The target is a DUF3806 domain-containing protein from Methyloversatilis.

Target sequence: MNSDQRFRDLGDEDRKWLSDQRRTIEKLLAGNPDAQLKYQTSAGKLGTIRAVLEGCTFRSDQTFELQGLGIILGDALSAEMGLVWKMLEDQYGISPCLVAEGTSVVLYPQTMISKRIERGEAVDVFDLFNSVCDQIEDLKARGAEMTPNSSFQRTCRSNGGCIAWCTTSRSSGATDTQIR

Starting nanobody, numbered sequentially along the chain: QVQLVESGGGLVQTGGSLRLSCAASGRAFGIPAMGWFRQAPGKEREFVSSINWEGGSTFYANSVKGRFTISRDNAKNTVYLQMNSLKAEDTAVYYCAAASGTVPDYDDERNYKYWGQGTQVTVSS

Predicted starting complex, target first:
């Protein structure tokens, strides 16, 4: 039996969930106007994530808060790469994701940091961000090339270091595009 | 698709000044460090200067301290190297470099992922 995957726009509950996760990080900036100003930029968002991780602000079992770091990473990716937030609905449930318009590229930023932390991995958020952006740009540059056997078009054609990280973030039974 | 394009190189007399520019084109946001390396004929490439994004910290090789100044314009994603009191030993191809992540050793070229094509600086008497 084939699983159905459906992408839909965010509803009110989805936006509230993601906003609540963002708020667990954003509240840490209270009383610091310079940090709040920097946070409005993509680079400042990444700097905030790095400061939170270096400060060990959240334990590895605080999944909701760690996923907030992933949503903020996703916001930086969305702004830099022109990606759009969507919800993926499939047989395993509902997951927030970023989609690159006109391609089959799908990112799952919510769990990119939390899964790495849960595995005991160090996270260099700037390197993660730049590596993901480089992969998206590489996939977009190769979008005009078609082959008879490319059924999952333009995702993860490169098996470089960043691609390997994305594939190790897969959840059980899902394609590599569901967990990143 | 991060491309670094250097400019401002050329021929200058000893004691003169030049200003190098490095423009990051394509995607440039989130670059935590940028800097300059140089390679003279027959020598290994060596560190000149770097600047970090978040802290604004600057670093210089001892041979250029007090003569060279690195700066950046975050709005233009551009890094500048003002080179004053130039000497014949400053003759080299100058390369712009950018890191994708943390740079524990700012003078180690292996920490820099993105590289420009280089611009020639020639100092003559």
């Amino acid at each position: 039996m084939n699983s159905d995957q459906r992408f839909r726009d965010l509803g009110d509950e989805d936006r509230k969930w993601l906003s609540d996760q963002r708020r667990t990080i954003e509240k840490l900036l209270a009383g610091n106007p310079d940090a709040q100003l920097k946070y409005q930029t993509s680079a400042g968002k990444l700097g905030t994530i790095r400061a939170v991780l270096e400060g060990c602000t959240f334990r590895s079992d605080q999944t909701f808060e760690l996923q907030g770091l992933g949503i903020i990473l996703g916001d930086a990716l969305s702004a830099e790469m022109g990606l759009v937030w969507k919800m993926l609905e499939d047989q395993y449930g509902i997951s927030p994701c970023l989609v690159a318009e006109g391609t089959s590229v799908v990112l799952y930023p919510q769990t990119m940091i939390s899964k790495r932390i849960e595995r005991g991995e160090a996270v260099d958020v700037f390197d993660l961000f730049n590596s993901v952006c480089d992969q998206i740009e590489d996939l977009k540059a190769r979008g005009a090339e078609m082959t008879p056997n490319s059924s999952f078009q333009r995702t993860c054609r490169s098996n470089g270091g960043c691609i390997a990280w994305c594939t190790t973030s897969r959840s059980s039974g899902a394609t590599d595009t569901q967990i990143r | 698709q991060v491309q670094l394009v250097e400019s401002g190189g050329g021929l200058v007399q000893t004691g003169g000044s030049l200003r190098l520019s490095c423009a990051a084109s394509g995607r440039a946001f989130g670059i935590p460090a940028m800097g300059w390396f140089r390679q003279a004929p027959g020598k290994e490439r060596e560190f000149v200067s770097s600047i970090n994004w978040e802290g604004g910290s600057t670093f210089y090789a001892n041979s250029v301290k007090g003569r060279f100044t690195i700066s950046r314009d975050n709005a233009k994603n551009t890094v500048y190297l003002q080179m004053n009191s130039l000497k014949a030993e400053d003759t080299a191809v100058y390369y712009c470099a950018a890191a994708s992540g943390t740079v524990p050793d700012y003078d180690d070229e292996r920490n820099y992922k993105y590289w420009g094509q280089g611009t020639q600086v020639t100092v003559s008497s």

Every structure and every effect on binding described here is computed, not measured.

The first variant is p.Phe29His/p.Pro32Met, in the binder's CDR1, where Phe29 rests against target Glu80 and Pro32 against target Phe126. It ranks far worse than the starting design, which remains the parent. No reliable binding pose emerges, and the loss cannot be assigned to either replacement alone.

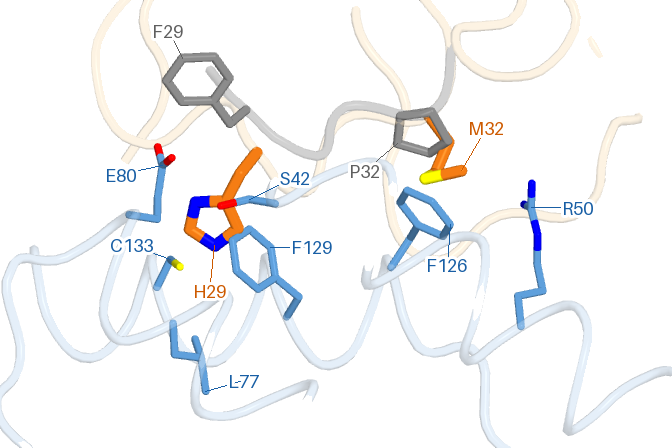
Replacements p.Phe29His/p.Pro32Met are overlaid on the parent's pose near target Glu80 and Phe126, with old side chains gray, new ones orange and target residues blue. Here and below, any dashes link polar atoms that lie close in one sampled model; some don't hold up in repeat predictions, and the text doesn't count them.

In p.Glu54Asp/p.Gly101Val, the binder residues replaced are CDR2 Glu54, salt-bridged to target Arg50, and CDR3 Gly101, which grazes target Asp124, Phe126 and Asp127. The pair is predicted to impair binding severely. The binder cannot be placed with confidence; perhaps the shorter aspartate reaches Arg50 poorly, or valine crowds the loop.

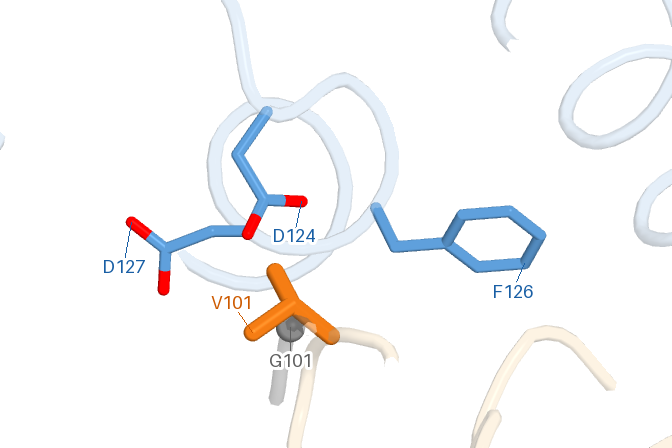
Replacement p.Gly101Val is overlaid near target Asp124, Phe126 and Asp127.

Variant p.Pro32Ser changes only the CDR1 proline lying against target Phe126. It is predicted to be strongly deleterious, and gives no dependable pose. Proline offers a nonpolar ring to an aromatic neighbor and also restrains the backbone, so a small polar serine plausibly gives up both advantages.

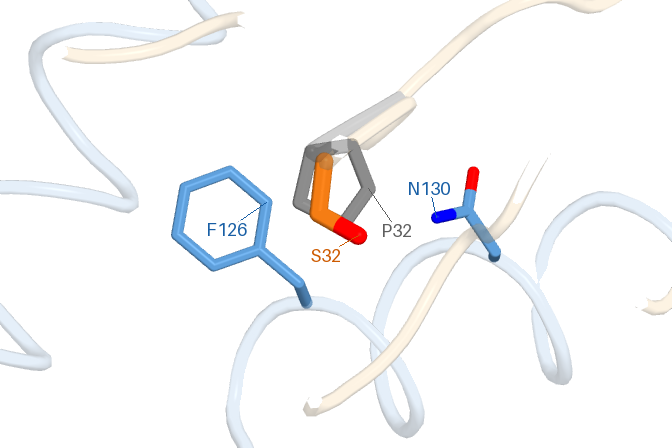
Replacement p.Pro32Ser is overlaid near target Phe126 and Asn130.

Next comes p.Arg27Asn/p.Phe29Gly, also in CDR1. Binder Arg27 forms salt bridges with target Asp134 and Glu137, hydrogen-bonds to Asn130, and touches Cys133 and Glu80, the last of which binder Phe29 also meets. This variant ranks far worse, with its placement uncertain. Losing a positive charge beside acidic residues is a likely cost, though glycine may also loosen the loop.

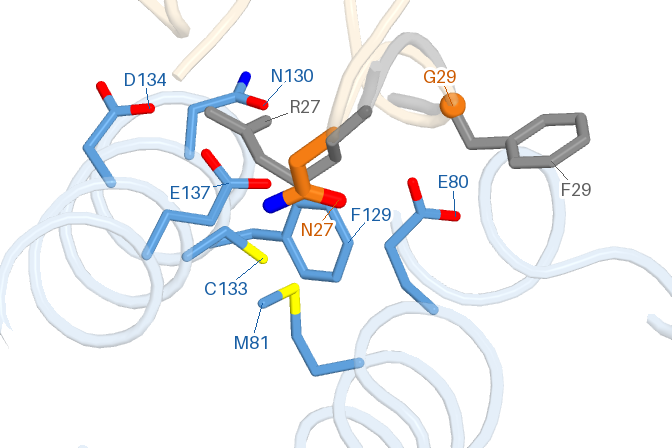
Replacements p.Arg27Asn/p.Phe29Gly are overlaid near target Glu80, Asn130, Asp134 and Glu137.

With p.Gly30Leu, a side chain is added to a CDR1 glycine whose backbone hydrogen-bonds to target Asn130. The replacement is predicted to improve binding, and this variant becomes the parent. Leu30 nestles against target Ser42, Ala43, Glu80 and Phe129, probably filling space that glycine leaves empty and burying nonpolar surface.

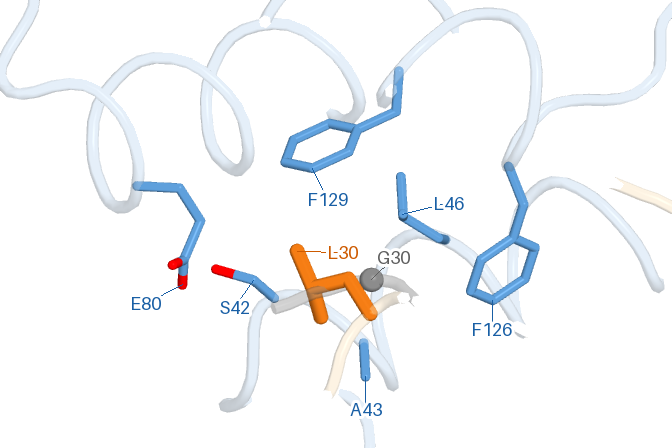
Replacement p.Gly30Leu is shown among target Ser42, Ala43, Leu46, Glu80 and Phe129.

Variant p.Leu30Ser/p.Thr102Trp alters that leucine, packed against target Phe129 and its neighbors, along with CDR3 Thr102, which hydrogen-bonds to target Asp124 through both backbone and side chain. It is predicted to destabilize the complex greatly. No trustworthy pose results. Serine could forfeit the leucine's packing, tryptophan could be too bulky, or both.

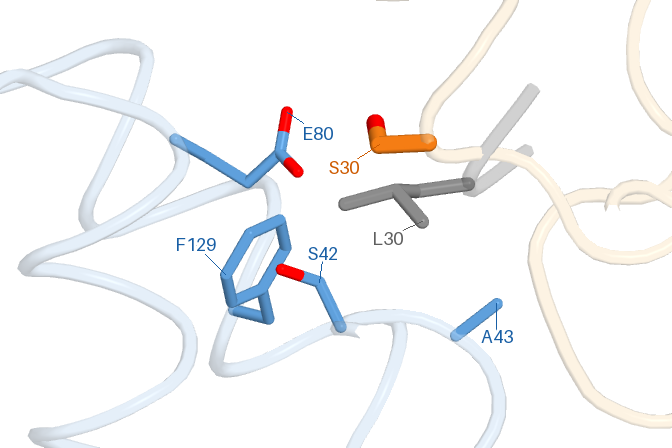
Replacement p.Leu30Ser is shown with target Ser42, Ala43, Glu80 and Phe129.

In CDR3, p.Lys113Arg exchanges a lysine that forms a salt bridge with target Asp134. The change is predicted to be neutral and is not carried forward. Arg113 keeps the bridge and adds a hydrogen bond to target Ser131, while binder Phe29 regains packing against target Glu80. Either positive side chain seems adequate, and the extra contacts bring no evident gain.

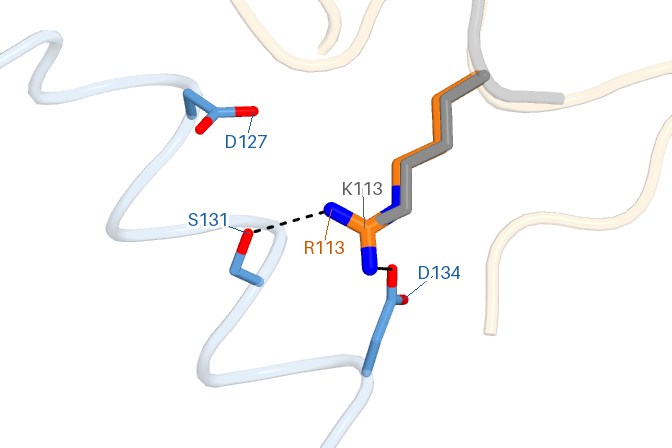
Replacement p.Lys113Arg appears beside target Asp127, Ser131 and Asp134.

Variant p.Arg27Ala trims the CDR1 arginine that engages target Asn130, Cys133, Asp134 and Glu137. It is predicted to impair binding sharply. Ala27 only brushes Glu137, and the binder shifts: its Leu30 picks up target Leu46, but its Gln1 loses a backbone hydrogen bond to target Glu137 and its Tyr114 loses its hold on target Asp134. The arginine therefore appears to position the binder as well as complement the target's charge.

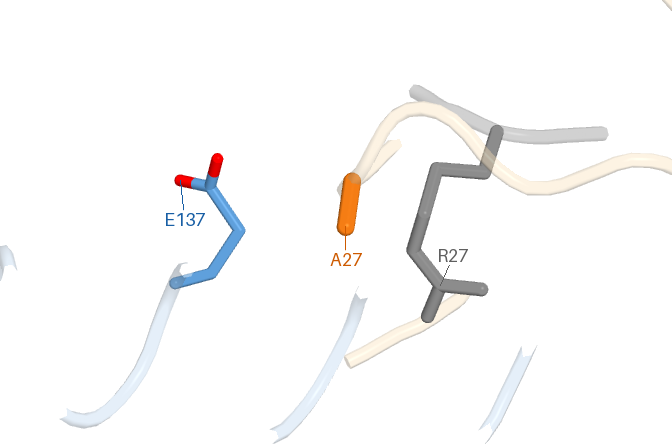
Replacement p.Arg27Ala is shown near target Glu137, with the parent overlaid on the variant's pose.

Two loops change in p.Phe29Tyr/p.Ser100Gly. In the parent, CDR1 Phe29 only skims target Ala43, while CDR3 Ser100 hydrogen-bonds to target Asp127 through backbone and side chain, and meets target Asn130 with a backbone hydrogen bond and packing. The variant ranks about level with the parent, which is retained. Tyr29 lies against target Glu80 and hydrogen-bonds to it, Gly100 keeps just the two backbone bonds, and binder Trp53 loses its packing against target Ala43. Gains and losses may cancel, or these side-chain contacts may simply matter little.

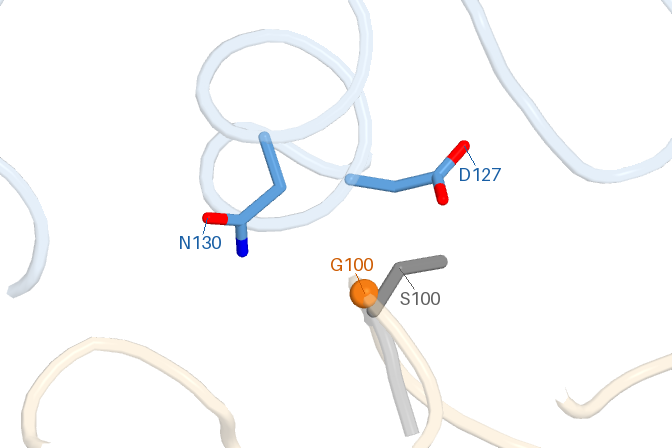
Replacement p.Ser100Gly is shown beside target Asp127 and Asn130.

The pair p.Arg27Asn/p.Glu54Tyr replaces the binder's CDR1 partner for target Asp134 and Glu137 and its CDR2 partner for target Arg50. It ranks far worse than the parent and yields no convincing pose. Neither neutral side chain can form a salt bridge, a likely explanation, although their separate costs are unknown.

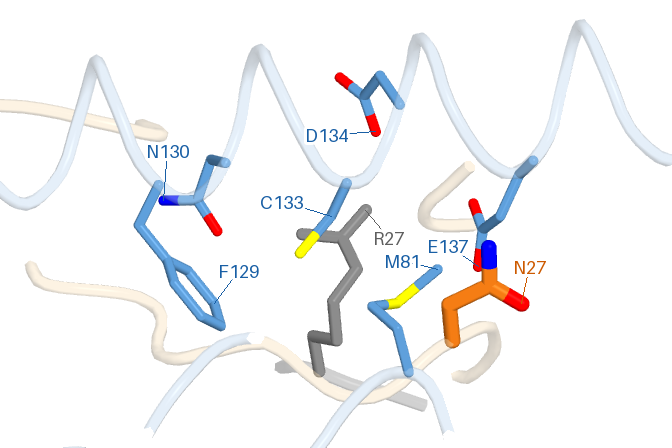
Replacement p.Arg27Asn is overlaid near target Asn130, Cys133, Asp134 and Glu137.

Variant p.Phe29Ser/p.Thr102Ala shrinks CDR1 Phe29, in marginal contact with target Ala43, and CDR3 Thr102, with its two hydrogen bonds to target Asp124. It is predicted to stabilize the complex greatly and becomes the parent, carrying both replacements alongside Leu30. Ser29 still only grazes Ala43, and Ala102 keeps just the backbone bond to Asp124, so the contacts do not explain the gain. Smaller side chains might let the loops settle more comfortably, but neither replacement can be credited alone.

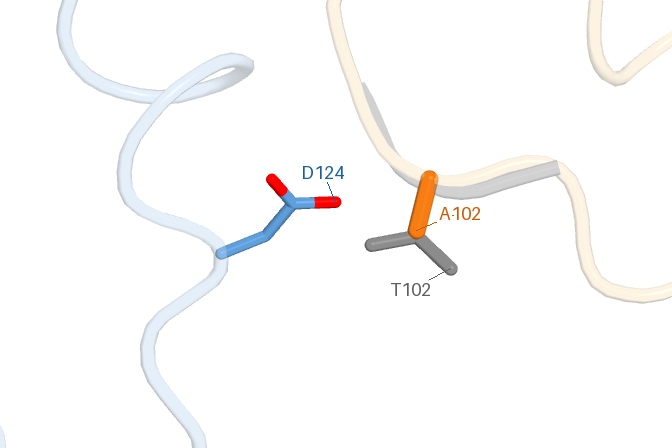
Replacement p.Thr102Ala appears next to target Asp124.

Adjacent CDR3 residues change in p.Ser100Asn/p.Gly101Pro. Ser100 hydrogen-bonds to target Asp127 and Asn130, and Gly101 lies lightly against target Asp124, Phe126 and Asp127. The combination is predicted to be highly deleterious, leaving the binding mode unresolved. Proline removes a backbone NH and restricts the loop's shape, which could disrupt the neighboring hydrogen bonds, though the larger asparagine may contribute too.

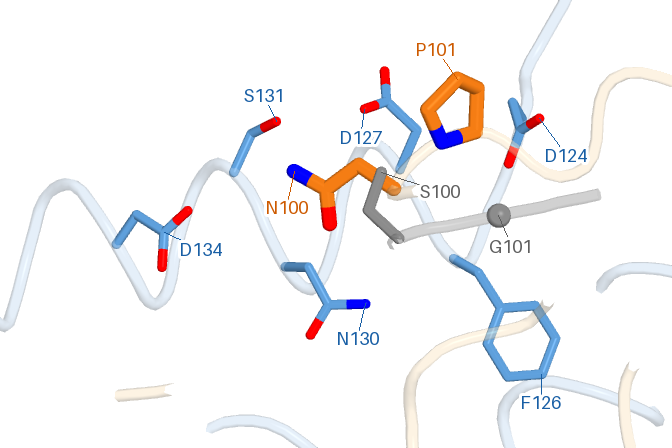
Replacements p.Ser100Asn/p.Gly101Pro are shown with target Asp124, Phe126, Asp127 and Asn130.

With p.Arg27Phe, an aromatic ring takes the place of the CDR1 arginine that bridges to target Asp134 and Glu137 and contacts Asn130 and Cys133. This is predicted to impair binding severely, and no credible pose is found. Taken with the alanine result, it suggests that the site needs arginine's charge and hydrogen bonding, for which bulk is no substitute.

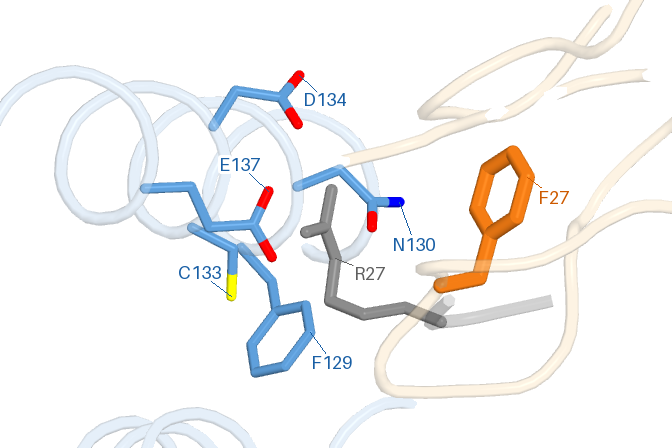
Replacement p.Arg27Phe is overlaid near target Asn130, Cys133, Asp134 and Glu137.

Variant p.Pro32Ala returns to the CDR1 proline resting on target Phe126. It ranks far worse, and the binder's position is uncertain. Since nonpolar alanine fares badly just as serine does, polarity is unlikely to be the whole problem; proline's ring shape or backbone restraint probably matters.

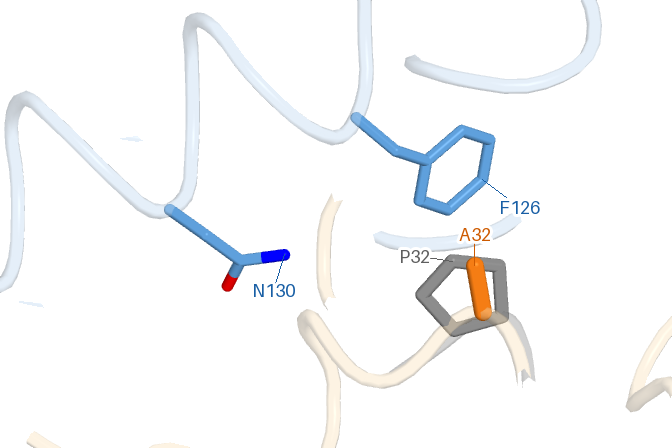
Replacement p.Pro32Ala is overlaid beside target Phe126 and Asn130.

In p.Ala102Asn, the residue replaced is the CDR3 alanine whose backbone hydrogen-bonds to target Asp124. The replacement is predicted to be neutral, and the parent keeps alanine. Asn102 makes the same backbone bond and adds nothing, consistent with a position that engages the target mainly through its main chain.

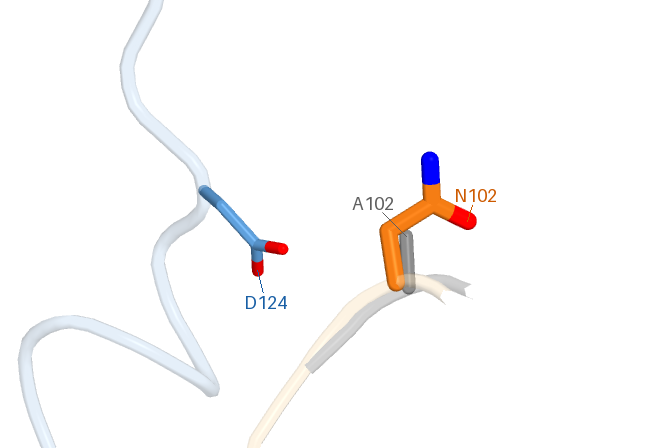
Replacement p.Ala102Asn is shown next to target Asp124.

Variant p.Ile31Arg/p.Pro32Asn alters CDR1 Ile31, which scarcely reaches target Asn130, together with the proline against target Phe126. It is predicted to destabilize the complex severely, with no reliable pose to inspect. Losing proline could be enough to account for this, so the arginine's own effect remains unknown.

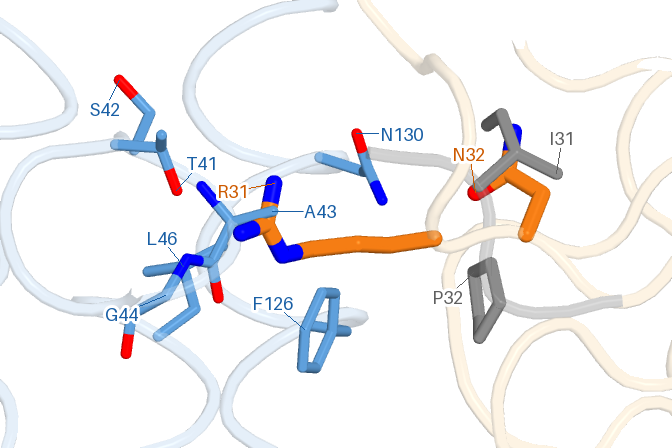
Replacements p.Ile31Arg/p.Pro32Asn are overlaid near target Ser42, Ala43, Phe126 and Asn130.

The same binder positions, one brushing target Asn130 and the other resting on Phe126, receive smaller residues in p.Ile31Val/p.Pro32Gly. The pair is predicted to be strongly deleterious, and the binder cannot be positioned dependably. Valine is a conservative substitute, whereas glycine removes both ring and rigidity, making it the likelier cause, though the two are not tested separately.

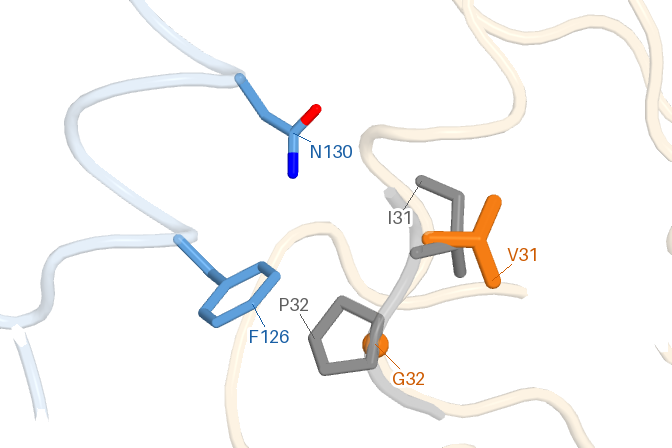
Replacements p.Ile31Val/p.Pro32Gly are overlaid near target Phe126 and Asn130.

Variant p.Gly101His puts a side chain on the CDR3 glycine that skirts target Asp124, Phe126 and Asp127. It ranks far worse than the parent. His101 leans on Asp127, but binder Ser100 loses its backbone hydrogen bond to target Asn130. Glycine probably allows a close approach or a loop shape that larger residues cannot, which would also fit the valine and proline variants.

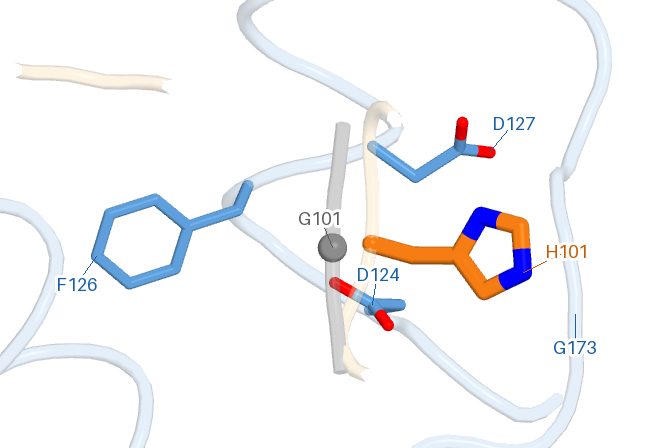
Replacement p.Gly101His is shown among target Asp124, Phe126 and Asp127.

The best design overall is p.Phe29Ser/p.Gly30Leu/p.Thr102Ala, which ranks far better than the starting nanobody and has a confidently predicted interface.

Final sequence: QVQLVESGGGLVQTGGSLRLSCAASGRASLIPAMGWFRQAPGKEREFVSSINWEGGSTFYANSVKGRFTISRDNAKNTVYLQMNSLKAEDTAVYYCAAASGAVPDYDDERNYKYWGQGTQVTVSS

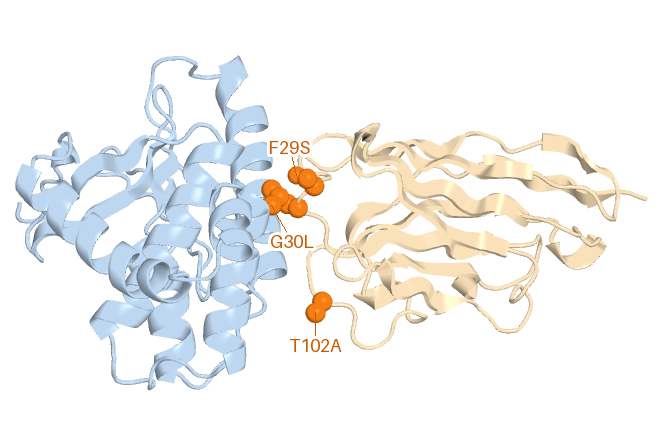
The whole final complex is shown with the target pale blue, the binder pale orange and the side chains of p.Phe29Ser/p.Gly30Leu/p.Thr102Ala as orange spheres.

For this mostly helical site, the predictions favor a CDR1 with arginine at 27 facing target Asp134 and Glu137, and proline at 32 against target Phe126. They also favor a nonpolar leucine at 30, which in the final model fits among target Ser42, Ala43, Leu46, Glu80 and Phe129 while its backbone bonds to Asn130. In CDR3, they favor glycine at 101, flanked by backbone hydrogen bonds from position 100 to target Asp127 and Asn130 and from 102 to target Asp124. Serine at 29 and alanine at 102 are favored as a pair, and asparagine serves about as well at 102.

The modelled interface also retains binder Glu54 opposite target Arg50, binder Gln1 at target Glu137, and binder Tyr114 and a positive residue at 113 against target Asp134, although the need for each is not isolated. The clearest things to avoid are removing the charge at 27, replacing the proline at 32 and adding bulk at 101.